Interviewer: An aspartate sits on a helix beside a hydrophobic patch in our target, a response regulator receiver domain-containing protein from Reichenbachiella.

The target sequence is: MKYSCVCIDDDKMFNEILEQYIKRVDFLEFGGAFSNPIEGVMAIDKLKPDILFLDVDMPEISGFTTIDALEHRPIIIMVSSHYEHERELIKAGAAKFVMKPIASPDHLSQIVKEVLAEQEV

The starting minibinder, 65 residues long, is: MFSEKEFEKVIKEGIKLVKKEGREGIRKAFEKAKNYVEKSKMAGKEAHKFLLKFMQEAQKEVKKQ

How do they meet?

Designer: Every structure and outcome here comes from computational prediction, with nothing measured experimentally. That aspartate, target D68, pairs with R23 on the binder's second helix. The third helix lays L51, L52 and M55 against target I38, while binder Q59 hydrogen-bonds to target S62 and T65. Mutations are always in the binder, and each variant is compared with the baseline, the best design so far.

Interviewer: What does E31K+M55L do?

Designer: It outperforms the start in silico and becomes the baseline. On helix 2, E31 sits near the like-charged target E71, whereas lysine forms a salt bridge with it. L55 keeps methionine's contacts with target I61, T65 and A69, though not I38. Turning repulsion into attraction is a plausible explanation, but neither mutation is tested alone.

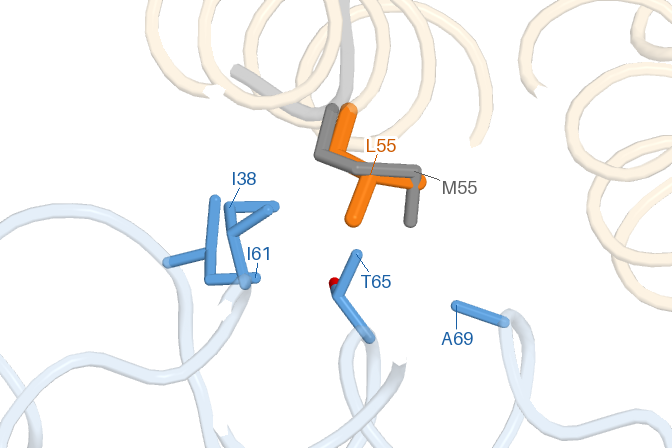
M55L beside target I38, I61, T65 and A69, with the old side chain gray, the new one orange and target residues blue. In every panel, a dashed line is a polar contact in that particular model; some don't hold up in repeat predictions, and the text doesn't count them.

Interviewer: And H48R+L52N, on helix 3?

Designer: Predicted binding is about the same, so the baseline stays. R48 gains a salt bridge to target E39 and N52 a hydrogen bond to target E60, but both leave target I38. The polar gains may offset the lost packing.

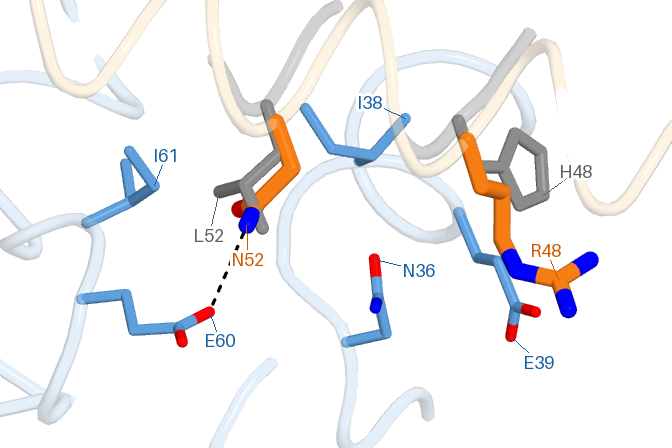
H48R+L52N near target I38, E39 and E60.

Interviewer: How about R27P+K34R, on helix 2?

Designer: That is predicted to destabilize the complex severely. The backbone hydrogen bond from binder position 27 to target D68 disappears, as expected for proline, which has no amide hydrogen and can also distort helices. R34 keeps the salt bridge to target D45 but loses target M42 and E71, so both mutations may contribute.

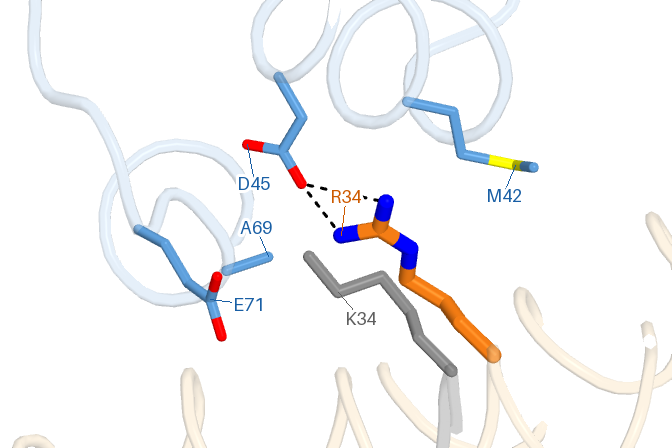
K34R with target M42, D45, A69 and E71.

Interviewer: What if the pair is I26M+K34R?

Designer: This variant underperforms in silico. M26 touches target D68, as isoleucine does. R34 holds target M42 and D45 but again lacks the bridge to E71. Lysine may fit that spot better, although the longer, more flexible methionine could also be responsible.

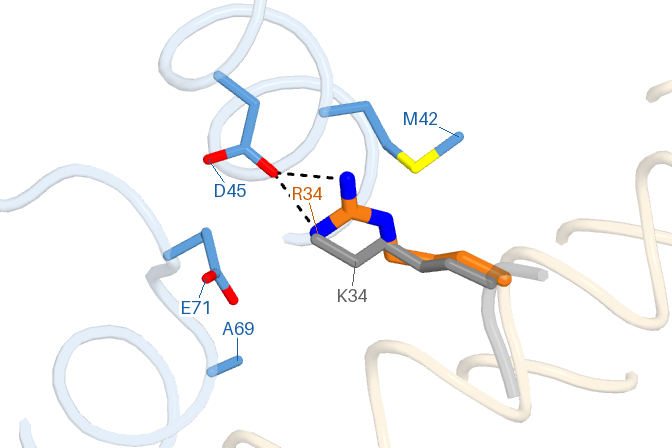
K34R facing target M42, D45 and E71.

Interviewer: What happens with L52W+Q59N?

Designer: It is predicted to diminish binding sharply. Tryptophan extends leucine's reach to target N36, P37 and I61 and hydrogen-bonds to E60. N59 still bonds to target S62 and T65, but its backbone partner shifts from S62 to E60. These contacts don't readily explain the loss; a bulky ring or a shortened amide might strain the fit.

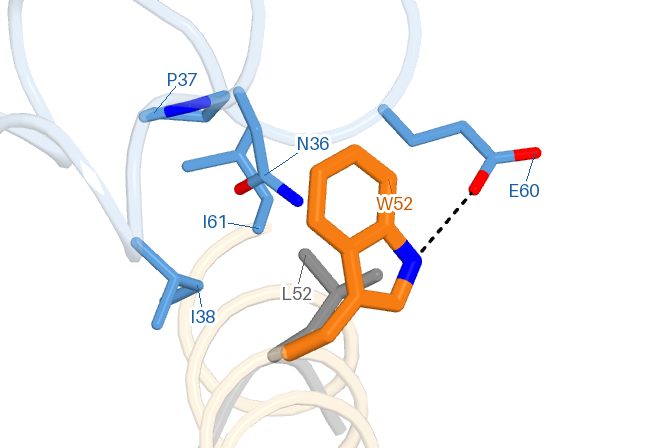
L52W among target N36, P37, I38, E60 and I61.

Interviewer: Where does I26V+A29G land?

Designer: It is predicted to stabilize the complex, and both mutations carry forward. Valine still rests against target D68, and position 29 has no lasting target contact before or after. Binder R23 gains a hydrogen bond to the target K91 backbone, and binder R27 replaces K34 in a salt bridge to target E71. Smaller side chains may let helix 2 settle differently.

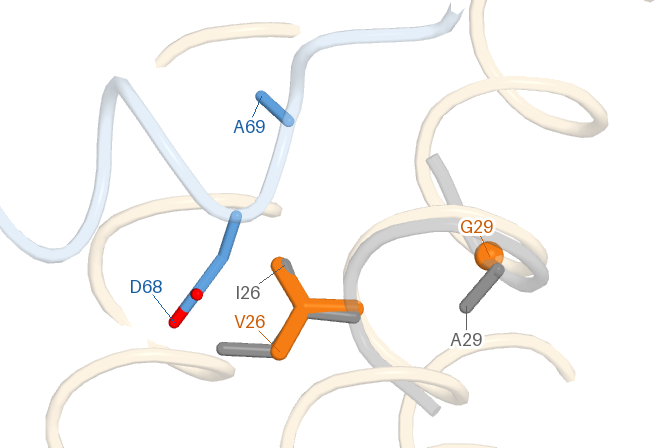
I26V+A29G near target D68 and A69.

Interviewer: What about two lysines, H48K+Q56K?

Designer: The variant ties the baseline in silico and isn't kept. K48 trades a hydrogen bond with target N36 for a salt bridge with E39. K56 trades a bond to the target E60 backbone for a bridge to its side chain. Such charge pairs may add little when water competes for them.

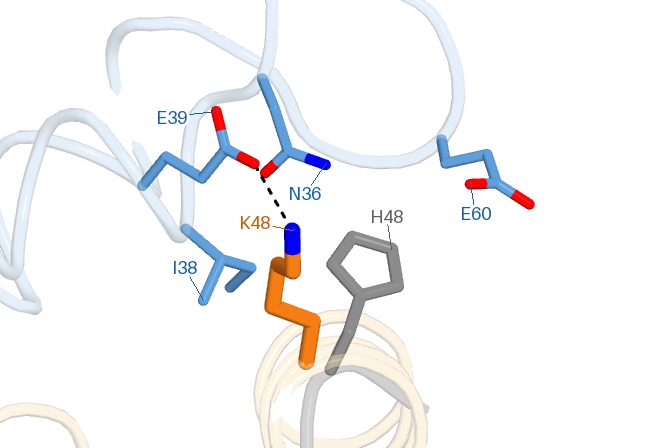
H48K beside target N36, I38 and E39.

Interviewer: And two tyrosines, R23Y+Q59Y?

Designer: They underperform badly in silico, and the binder can't be placed reliably. In the baseline, R23 pairs with target D68 and bonds to the backbone of K91 and A92, while Q59 bonds to target S62 and T65. Rigid aromatic rings probably can't reproduce those interactions, though either mutation could dominate.

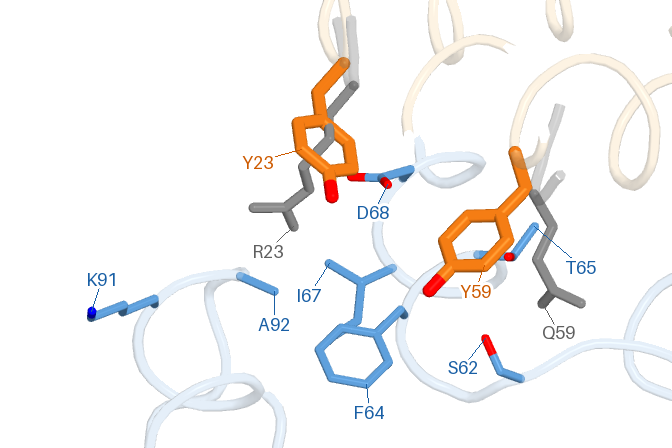
R23Y+Q59Y with target S62, T65, D68, K91 and A92.

Interviewer: How does V26E+L55I fare?

Designer: It is predicted to destabilize the complex greatly, leaving no trustworthy model of the contacts. Glutamate would put a negative charge where valine touches the acidic target D68. Isoleucine branches closer to the backbone than leucine and may fit target I61, T65 and A69 less well.

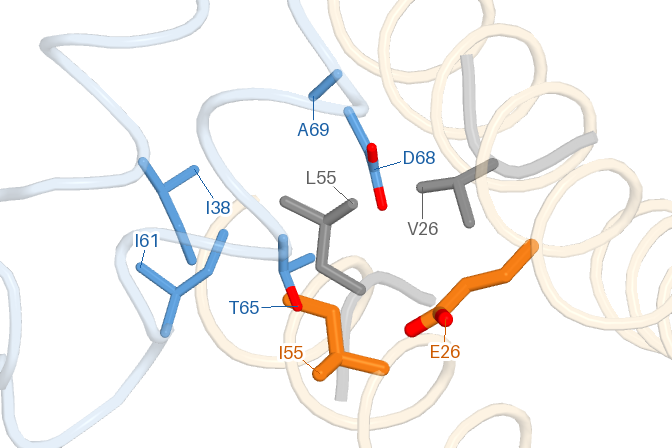
V26E+L55I near target I61, T65, D68 and A69.

Interviewer: What comes of F30L+H48N?

Designer: The pair is predicted to diminish binding. On helix 2, F30 spans target V41 and A69, but leucine reaches only A69. N48 stays against target I38 without histidine's hydrogen bond to N36, and binder K31 loses its packing against target E71. Thinner coverage is a likely cause.

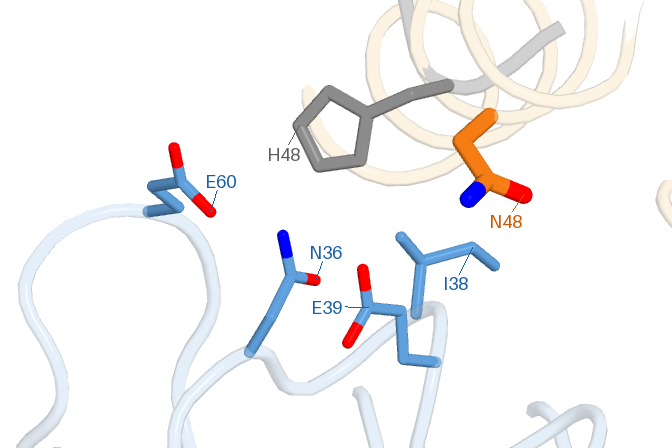
H48N alongside target N36, I38 and E39.

Interviewer: Take V26Y+F30I.

Designer: It underperforms by a wide margin in silico, with no dependable arrangement of the two chains. Tyrosine may be too large for valine's place against target D68, and isoleucine may not cover target V41 and A69 as the phenyl ring does.

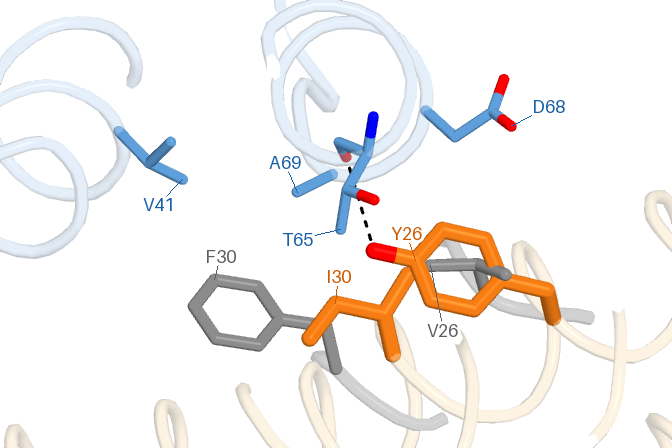
V26Y+F30I with target V41, T65, D68 and A69.

Interviewer: What does V26K+R27H give?

Designer: A large predicted destabilization of the complex. K26 gains a salt bridge to target D68 and a hydrogen bond to T65. H27 bonds to the backbone of target D68 and L70 but gives up arginine's bridge to E71. That loss, or the cost of stripping water from lysine, may outweigh the new charge pair.

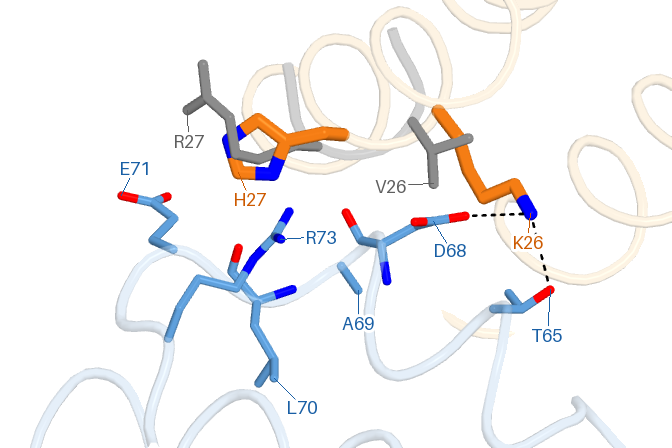
V26K+R27H among target T65, D68, L70 and E71.

Interviewer: And V26I+H48P?

Designer: In silico, it underperforms the baseline. Isoleucine still touches target D68, but target E71 switches from binder R27 back to K34, reversing the shift seen with I26V+A29G. Proline keeps contact with target I38, loses the bond to N36 and may disturb helix 3.

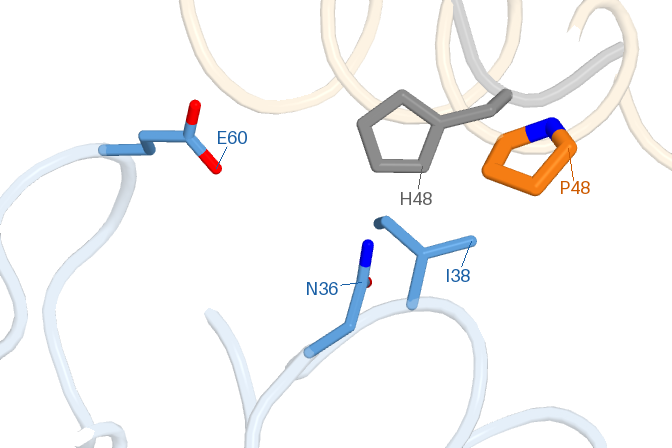
H48P near target N36, I38 and E60.

Interviewer: How about M1N+F7Q?

Designer: This variant is predicted to boost binding and becomes the baseline. Position 1 lies in the terminal loop and position 7 in helix 1, and neither consistently touches the target before or after. The contacts don't explain the gain; polar residues may simply suit those parts of the binder.

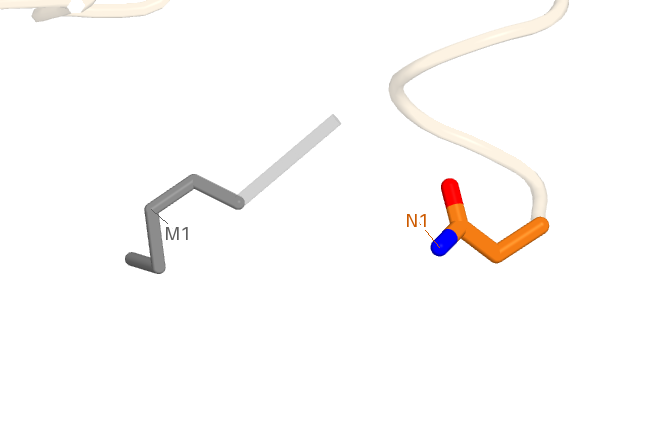
M1N, with the old binder overlaid on the new pose and no target residue near enough to draw.

Interviewer: What is the result for L52W+L55F?

Designer: It is predicted to diminish binding steeply. W52 again spreads beyond target E60, onto P37, I38 and I61. F55 gains target I38 but loses T65, and binder R27 loses its bridge to target E71. The added bulk may shift the whole binder, so touching more residues needn't mean a better fit.

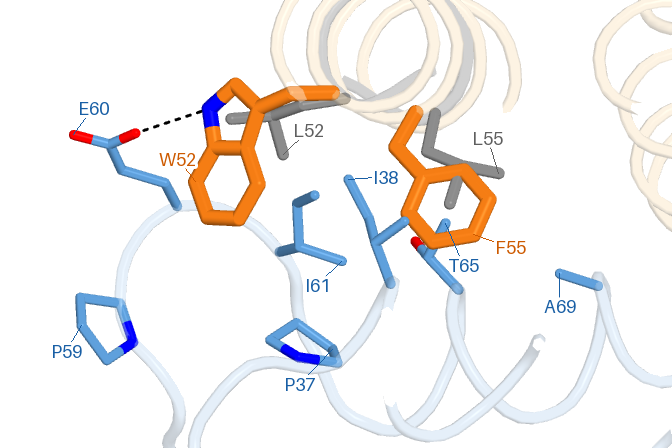
L52W+L55F against target P37, I38, E60, I61, T65 and A69.

Interviewer: And for F30Y+Q59N?

Designer: The complex is predicted to be strongly destabilized. Y30 retains target V41 and A69, but the shorter N59 keeps only a hydrogen bond to target T65, losing S62. Binder R27 also lets go of target E71, and binder K34 of target M42. Both Q59N variants lose the S62 backbone bond, which suggests that glutamine's length matters, though neither isolates it.

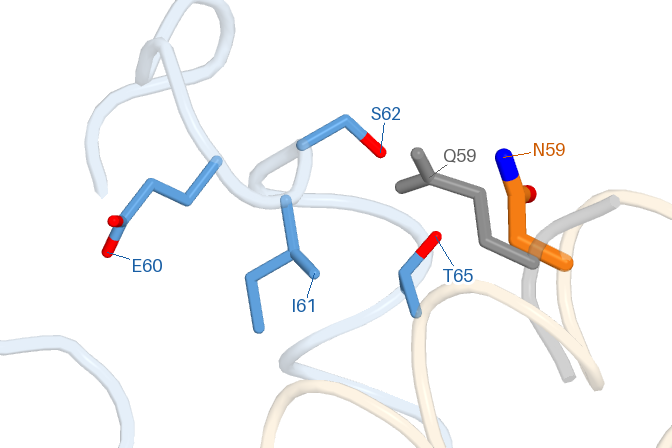
Q59N beside target E60, I61, S62 and T65.

Interviewer: What does K16E+Q56K change?

Designer: Predicted binding stays level, and the baseline stands. Position 16, on helix 1, has no persistent target contact with either side chain. K56 again swaps a backbone hydrogen bond for a salt bridge at target E60, with no evident benefit.

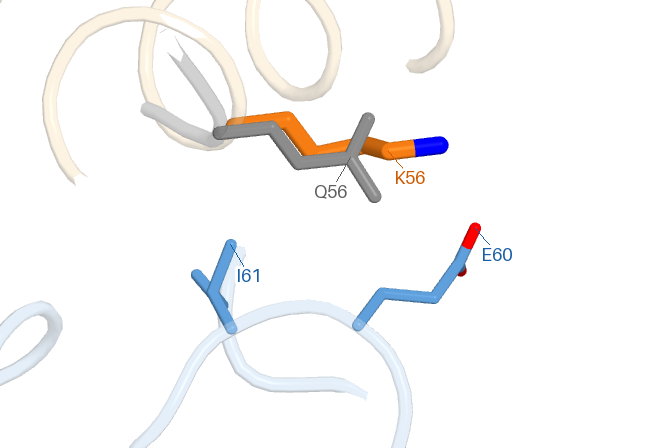
Q56K next to target E60 and I61.

Interviewer: How does K34N+H48M compare?

Designer: It underperforms heavily in silico. K34 lies along target M42 and pairs with D45, whereas the short, neutral asparagine only grazes M42. M48 contacts target I38 and E39 but loses the bond to N36. Since some variants at position 48 are tolerated, losing lysine's reach and charge seems the likelier cause.

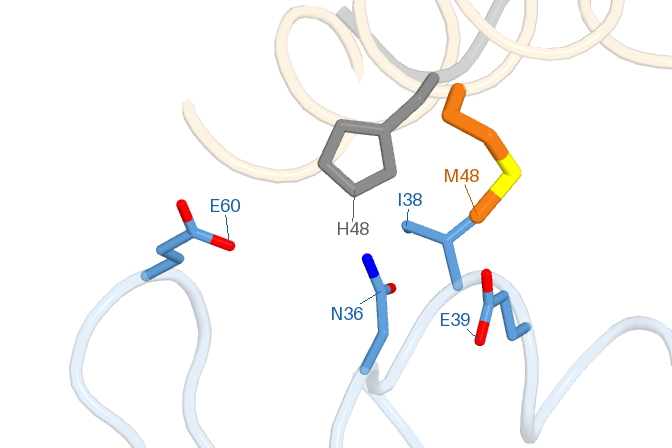
H48M with target N36, I38 and E39.

Interviewer: Which design comes out best overall?

Designer: The one carrying M1N+F7Q+I26V+A29G+E31K+M55L, which far outperforms the start in silico and has a confidently predicted interface.

Its sequence is: NFSEKEQEKVIKEGIKLVKKEGREGVRKGFKKAKNYVEKSKMAGKEAHKFLLKFLQEAQKEVKKQ

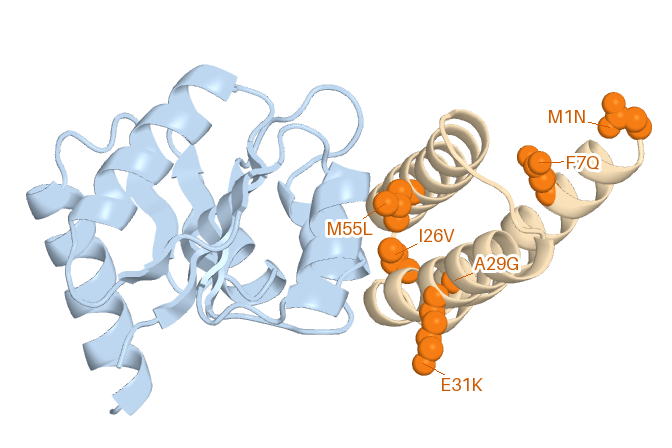
The whole final complex, with the target pale blue, the binder pale orange and side chains that differ from the start as orange spheres.

Interviewer: So what does this target want from a binder?

Designer: The mutations come in pairs, so preferences at single positions are inferences. On helix 2, the predictions favor long, positive side chains facing the target's acids: R23 at D68, R27 at E71 and K34 at D45, with lysine rather than glutamate at binder position 31. Among them, they favor a compact V26 against target D68 and F30 across target V41 and A69.

On helix 3, they favor leucines, with L51 on target I38, L52 on target E60 and L55 on target I61, T65 and A69, plus Q59 for its hydrogen bonds to target S62 and T65. Binder positions 48 and 56 accept positive residues without a clear gain. The predictions argue against proline in the contacting helices, bulky or charged residues at 26, aliphatic replacements at 30, large aromatics at 23, 52, 55 and 59, and shorter side chains at 34 and 59.